User: What surface does this minibinder cover on the ribosomal silencing factor RsfS from Bacillota?

Target: MTMQNNAIEIAKVLSEKKARDITVINIAEKSSFADFFINATAGSERQLSALLDFAEDKAAELGLEEKSVEGLHGSGWVLVDLGDIIINLFTAETRDKYTLDKIWSDCETIYIEEQREKDEIYER

Starting binder: MSEEDRREAIEMIRSMANTVGGAEVTDEEFEELMRRLRGDYDEARRRYLEAGGEDEELEEELDDAFYKFLKNLYEAAAAVAREKRRRQ

This is the structural model for those sequences.
């Protein structure tokens, strides 16, 4: 399975779990340290933590070694280093504040389709 | 982009570089990289501020210089971190 396919599979899990603004950026020609970034936005710190867990589980299923996880509590940013793939999970405020997507805007970007939230009229 | 936002972006880049490189870049090492790489950004910032801080063309040039500076800083800092790890 190609590393691009692995990145897309992880990004699809993030989409299934309702992350927003999901991108896979091919940075292989611009970086010596990874081939792909996966960037995604969570609606809250709680969702960010859940998305992290889902992404880590999927990476493990794909046989990817998790080298490290870095997170700034209260900052709304978590980084997961999988070697050739780096995952960045943001809250919306953090995503907009740092504009990190612009740093690699000259790279090929794949935009992952977001899943629609379902509004249900069920008693809870 | 505020000056505080730029400072925080630089710190985030340092954190990314440490994580990806596998070792921690010291304050002295990072400040040296900053000095080496910041020239074009500093010049763009100086021109923007000297023009009154409202010139849209100069603001665009400043933003472009800043993002290039961040990319170069990330790559250089990650390389320093990786070399430190290799020497262990």
């Amino acid at each position: 399975m190609t590393m691009q396919n692995n990145a897309i599979e992880i990004a699809k899990v993030l989409s299934e779990k309702k992350a927003r603004d999901i991108t896979v950026i091919n940075i292989a020609e611009k970086s010596s340290f990874a081939d792909f970034f996966i960037n995604a936005t969570a609606g809250s710190e709680r969702q960010l933590s859940a998305l992290l867990d889902f992404a880590e589980d999927k990476a493990a299923e794909l046989g990817l070694e998790e080298k490290s996880v870095e997170g700034l509590h209260g900052s709304g940013w978590v980084l997961v280093d999988l070697g050739d793939i780096i995952i960045n999970l943001f809250t919306a405020e953090t995503r907009d504040k740092y504009t990190l997507d612009k740093i690699w805007s000259d790279c090929e970007t794949i935009y992952i389709e977001e899943q629609r939230e379902k509004d249900e009229i069920y008693e809870r | 982009m505020s000056e505080e936002d730029r400072r925080e972006a630089i710190e985030m880049i340092r954190s990314m570089a440490n994580t990806v490189g596998g070792a921690e870049v010291t304050d002295e090492e990072f400040e040296e990289l900053m000095r080496r790489l910041r020239g074009d950004y500093d010049e763009a910032r100086r021109r923007y501020l000297e023009a009154g801080g409202e010139d849209e063309e100069l603001e665009e040039e400043l933003d472009d210089a800043f993002y290039k500076f961040l990319k170069n800083l990330y790559e250089a800092a990650a390389a320093v971190a990786r070399e430190k790890r290799r020497r262990q």

Reply: It covers a largely hydrophobic patch that includes target F33, F37, W77, L79, I103 and W104, bordered by polar residues such as S31, K97 and D106. The binder lays its first and third helices across it. All structures and binding outcomes here are computed predictions, not measurements.

User: With the starting design as the current lead, what does L70W/R82M do?

Reply: Computed binding goes down sharply. In the lead, binder L70 rests against target I103, and binder R82 against target F33. The variant has no reliable placement, so its contacts are unknown, though tryptophan may be too bulky for the leucine's space.

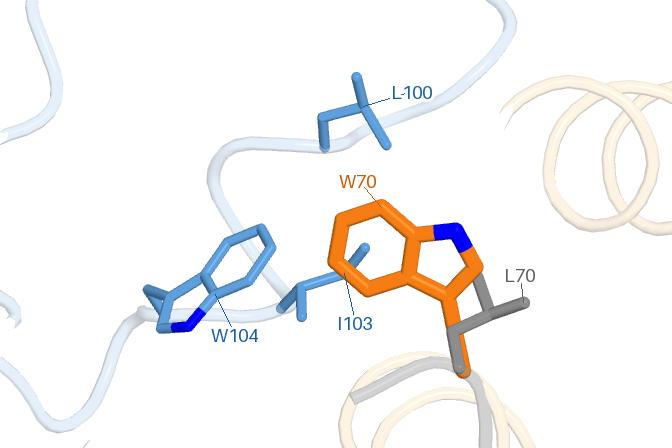
L70W laid onto the lead's pose near target L100, I103 and W104, with the old side chain gray, the new orange and target residues blue. These views use one predicted model apiece and draw its polar contacts as dashes; the text counts only contacts that most of the models share.

User: What about V20M/Y67Q?

Reply: Predicted binding is greatly reduced. Binder V20 normally meets target F33 and I86, while binder Y67 lies against target K102 and I103 and hydrogen-bonds to T99. The new pose is uncertain; crowding by methionine or loss of the aromatic ring could be responsible.

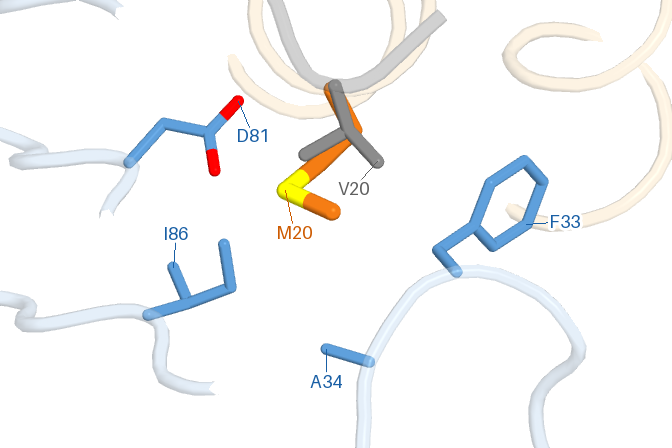
V20M beside target F33, D81 and I86.

User: And L70D/K71L?

Reply: This variant underperforms badly in silico, with no dependable pose. Both original residues touch target I103, and binder K71 also reaches target W104 and forms a salt bridge with D106. Aspartate would put a charge against hydrophobic surface, and leucine cannot keep the bridge.

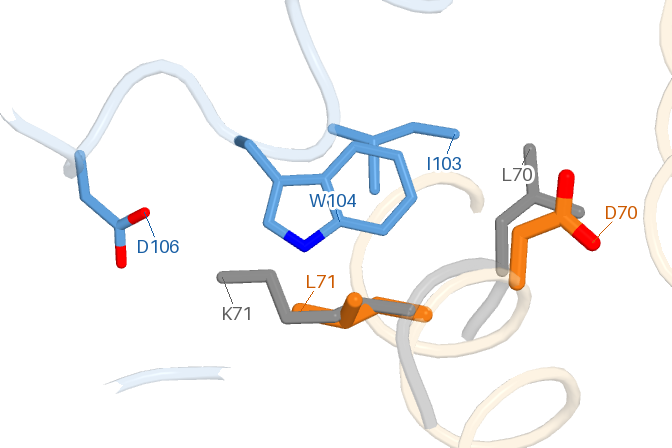
L70D/K71L laid onto the lead's pose near target I103, W104 and D106.

User: How does E75I/R82K fare?

Reply: It is expected to hurt a great deal. Binder E75 hydrogen-bonds to target S31 and the S32 backbone, and both original residues touch target F33. The variant cannot be placed reliably, but isoleucine's side chain cannot form those bonds, which may contribute.

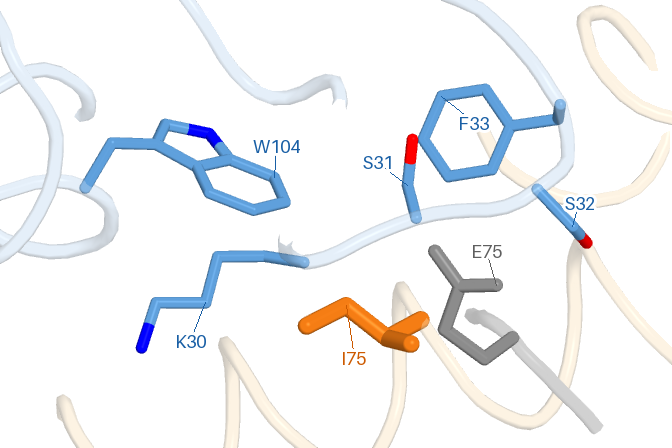
E75I beside target S31, S32 and F33.

User: What happens with D5W/R82V?

Reply: Computed binding goes down. Binder D5 sits against target K97, whereas tryptophan only grazes K97 and Y98. Valine keeps the arginine's contact with target F33. Elsewhere, binder K71 leaves target W104 and approaches target K30, so repulsion between like charges may add to the loss.

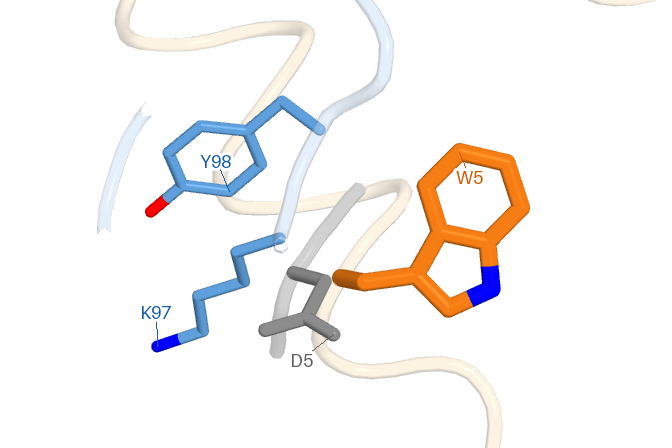
D5W beside target K97 and Y98.

User: And E75P/R82M?

Reply: Predicted binding falls steeply, and no trustworthy pose emerges. Proline removes the glutamate that bonds to target S31 and S32, and it may distort the binder's third helix. Methionine also replaces the arginine lying against target F33, so the causes cannot be separated.

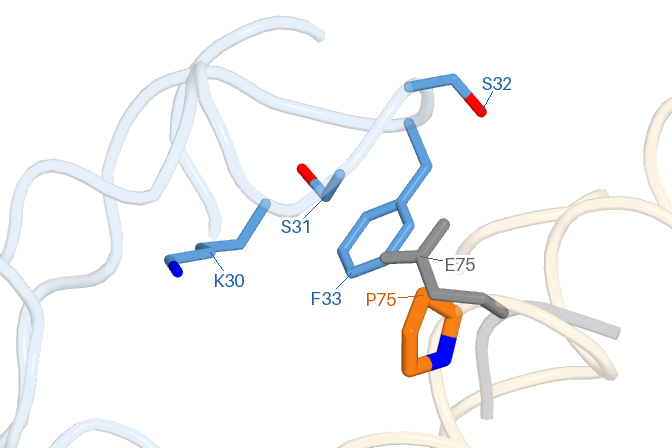
E75P beside target S31, S32 and F33.

User: What does M12R/L70M do?

Reply: It underperforms by a wide margin in silico. Binder M12 nestles among target W77, Y98 and L100, and binder L70 touches target I103. The new arrangement is unresolved, but burying arginine's charge in that hydrophobic cluster is plausibly costly.

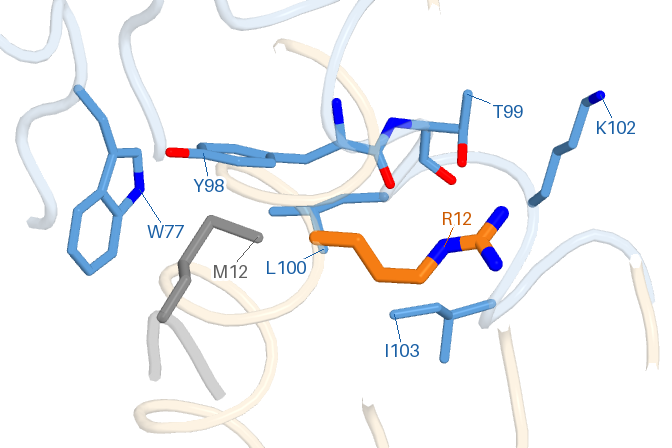
M12R laid onto the lead's pose near target W77, Y98 and L100.

User: How about M12W/V20W?

Reply: Computed binding drops heavily, leaving no credible pose. Tryptophans replace the methionine against target W77, Y98 and L100 and the valine against target F33 and I86. Both sites stay hydrophobic, so size or shape is the likelier problem.

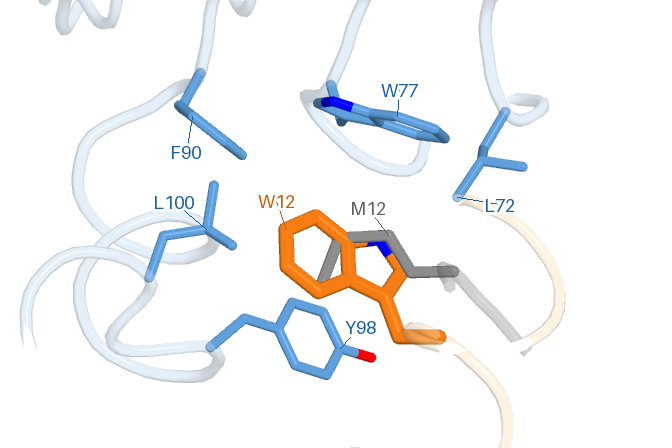
M12W beside target W77, Y98 and L100.

User: And D5E/M12L?

Reply: Predicted binding is reduced. Binder E5 still touches target K97, and binder L12 keeps target W77 and Y98 but no longer reaches L100. Other contacts shift both ways, including a lost bond from binder E75 to the target S32 backbone. Methionine's longer, flexible chain may fit better.

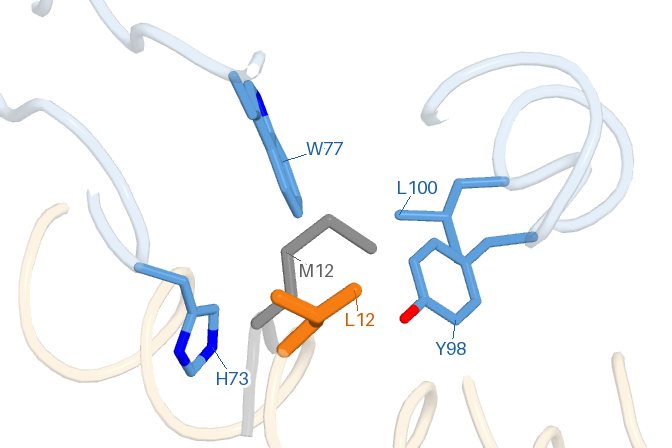
M12L beside target W77, Y98 and L100.

User: What about D5Y/T19S?

Reply: The pair is expected to hurt severely. It removes a negative charge beside target K97 and trims a methyl group from binder T19, which touches target E70 and L79. The variant's placement is too uncertain for contacts to explain so large a drop.

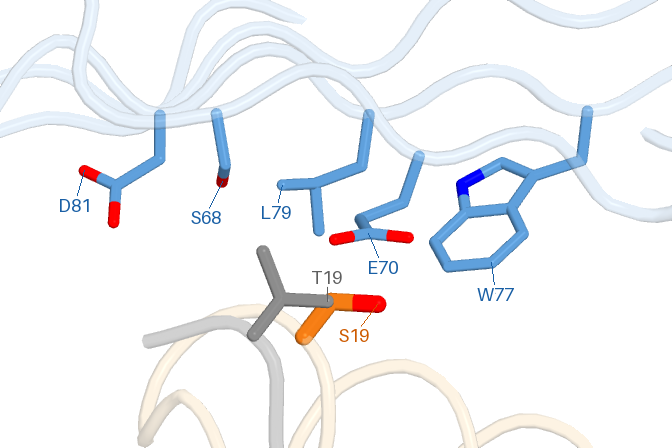
T19S beside target E70, W77 and L79.

User: How does Y67W/A79P fare?

Reply: Computed binding is far lower, with no reliable pose. Tryptophan enlarges the ring that sits by target T99, K102 and I103. Binder A79 only brushes target F33, but proline there could disrupt the third helix.

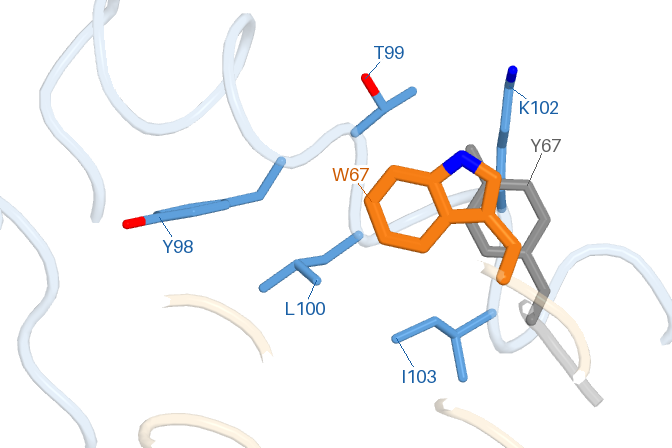
Y67W beside target T99, K102 and I103.

User: What happens with S15D/Y74L?

Reply: Computed binding goes up, and this variant becomes the current lead. Binder position 15 shifts its contact from target W77 to L72. Binder L74 keeps the tyrosine's contact with target W104 and adds F33, perhaps fitting better between those rings. Binder D63 also gains a salt bridge with target K102, while binder A78 loses target F33. Neither edit can be credited alone.

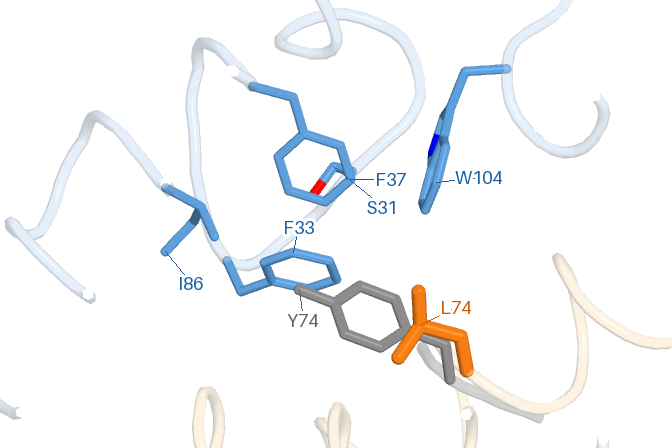
Y74L beside target F33, F37 and W104.

User: From that lead, what does T19L/K71L do?

Reply: It underperforms in silico. Binder L19 keeps target E70 and adds L79. Binder L71 still touches target I103 but gives up the lysine's salt bridge with D106, and the bridge from binder D63 to target K102 also disappears. Those polar losses may outweigh the added packing.

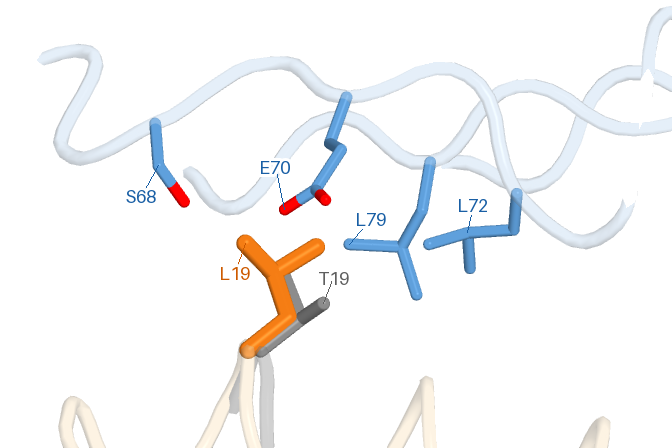
T19L beside target E70, L72 and L79.

User: And Y67F/K71Q?

Reply: Predicted binding is improved, so both edits join the current lead. Binder F67 lacks the tyrosine's hydrogen bonds but lies against target T99, K102 and I103. Binder Q71 trades the salt bridge for hydrogen bonds to target D106 and the I103 backbone, and being neutral, it may sit more comfortably beside target K30. Binder K68 now bridges to D106, though it is itself close to K30.

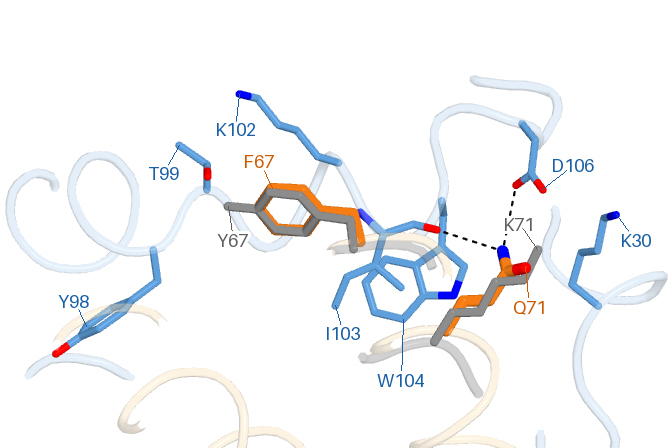
Y67F/K71Q beside target K30, T99, I103 and D106.

User: What about F67Y/K68S?

Reply: Predicted binding is essentially unchanged, and the current lead stays. Tyrosine regains hydrogen bonds to target T99 and the Y98 backbone. Serine loses both the lysine's bridge to target D106 and its closeness to the like-charged K30. These features may matter little, or their effects may cancel.

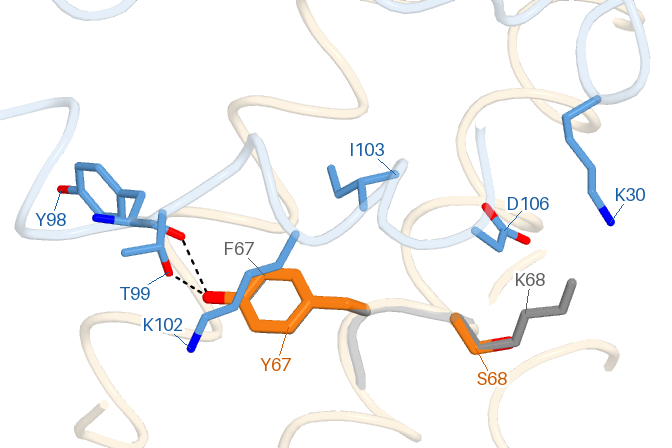
F67Y/K68S beside target K30, Y98, T99 and D106.

User: How does V20W/F67H fare?

Reply: Computed binding goes down sharply. Binder W20 keeps target F33 and I86 and adds F37, while binder H67 keeps the phenylalanine's neighbors and hydrogen-bonds to target T99. Binder M12 slips from target H73, and binder E75 loses its packing against target S32, but the contacts do not explain a loss this large.

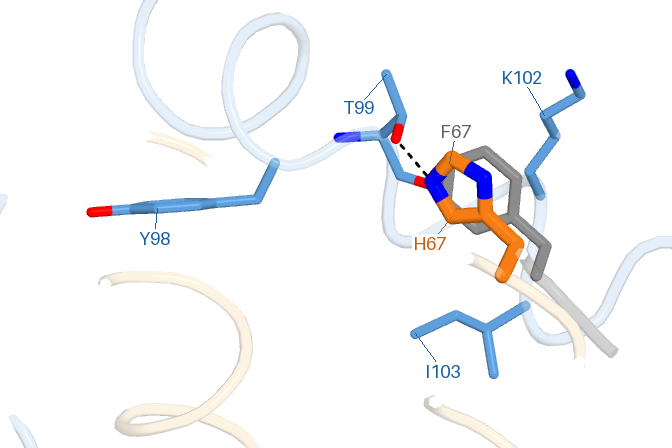
F67H beside target T99, K102 and I103.

User: And L70V/E75Q?

Reply: This variant is expected to hurt greatly, and its pose is uncertain. Valine is shorter than the leucine touching target I103 and less suited to a helix. Glutamine removes the charge from the group bonding to target S32. Either change could matter.

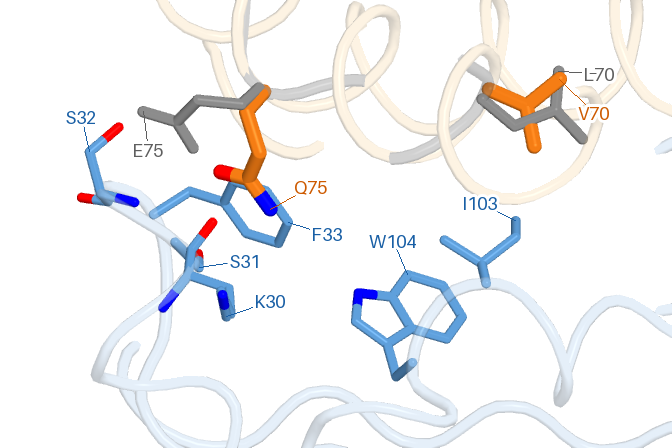
L70V/E75Q laid onto the lead's pose near target S31, S32 and I103.

User: Which design comes out best overall?

Reply: The one carrying S15D/Y67F/K71Q/Y74L, whose predicted binding is far better than the starting design's and whose interface is modelled with confidence.

Final binder: MSEEDRREAIEMIRDMANTVGGAEVTDEEFEELMRRLRGDYDEARRRYLEAGGEDEELEEELDDAFFKFLQNLLEAAAAVAREKRRRQ

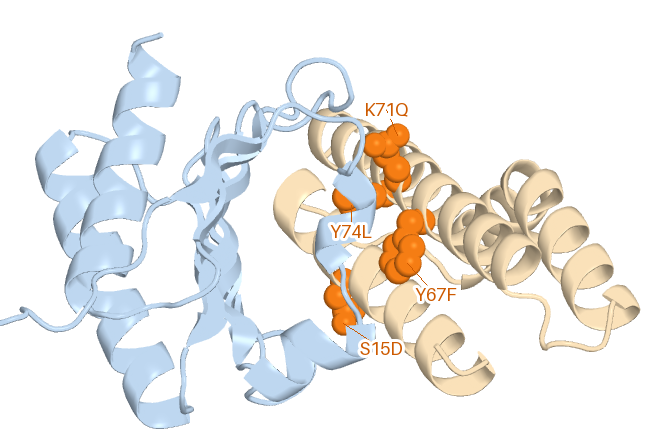
The final complex, with the target pale blue, the binder pale orange and side chains that differ from the start as orange spheres.

User: What does this target want from a binder?

Reply: The predictions favor moderately sized hydrophobic side chains at the center. On the binder's first helix, M12 and M16 cover the area around target W77, and V20 meets target F33 and I86. On the third, L70 touches target I103, L74 spans target F33 and W104, and phenylalanine or tyrosine at 67 lies along target K102 and I103.

At the rim, they favor matched polar groups: binder D5 and E8 near target K97, binder Q71 bonding to target D106 and the I103 backbone, and binder E75 and R82 bonding to target S32.

They disfavor variants with tryptophan at binder positions 12, 20, 67 or 70, charge at 12 or 70, leucine at 71, a replacement for E75, or proline in the third helix. Since the edits come in pairs, each single-position preference remains an inference.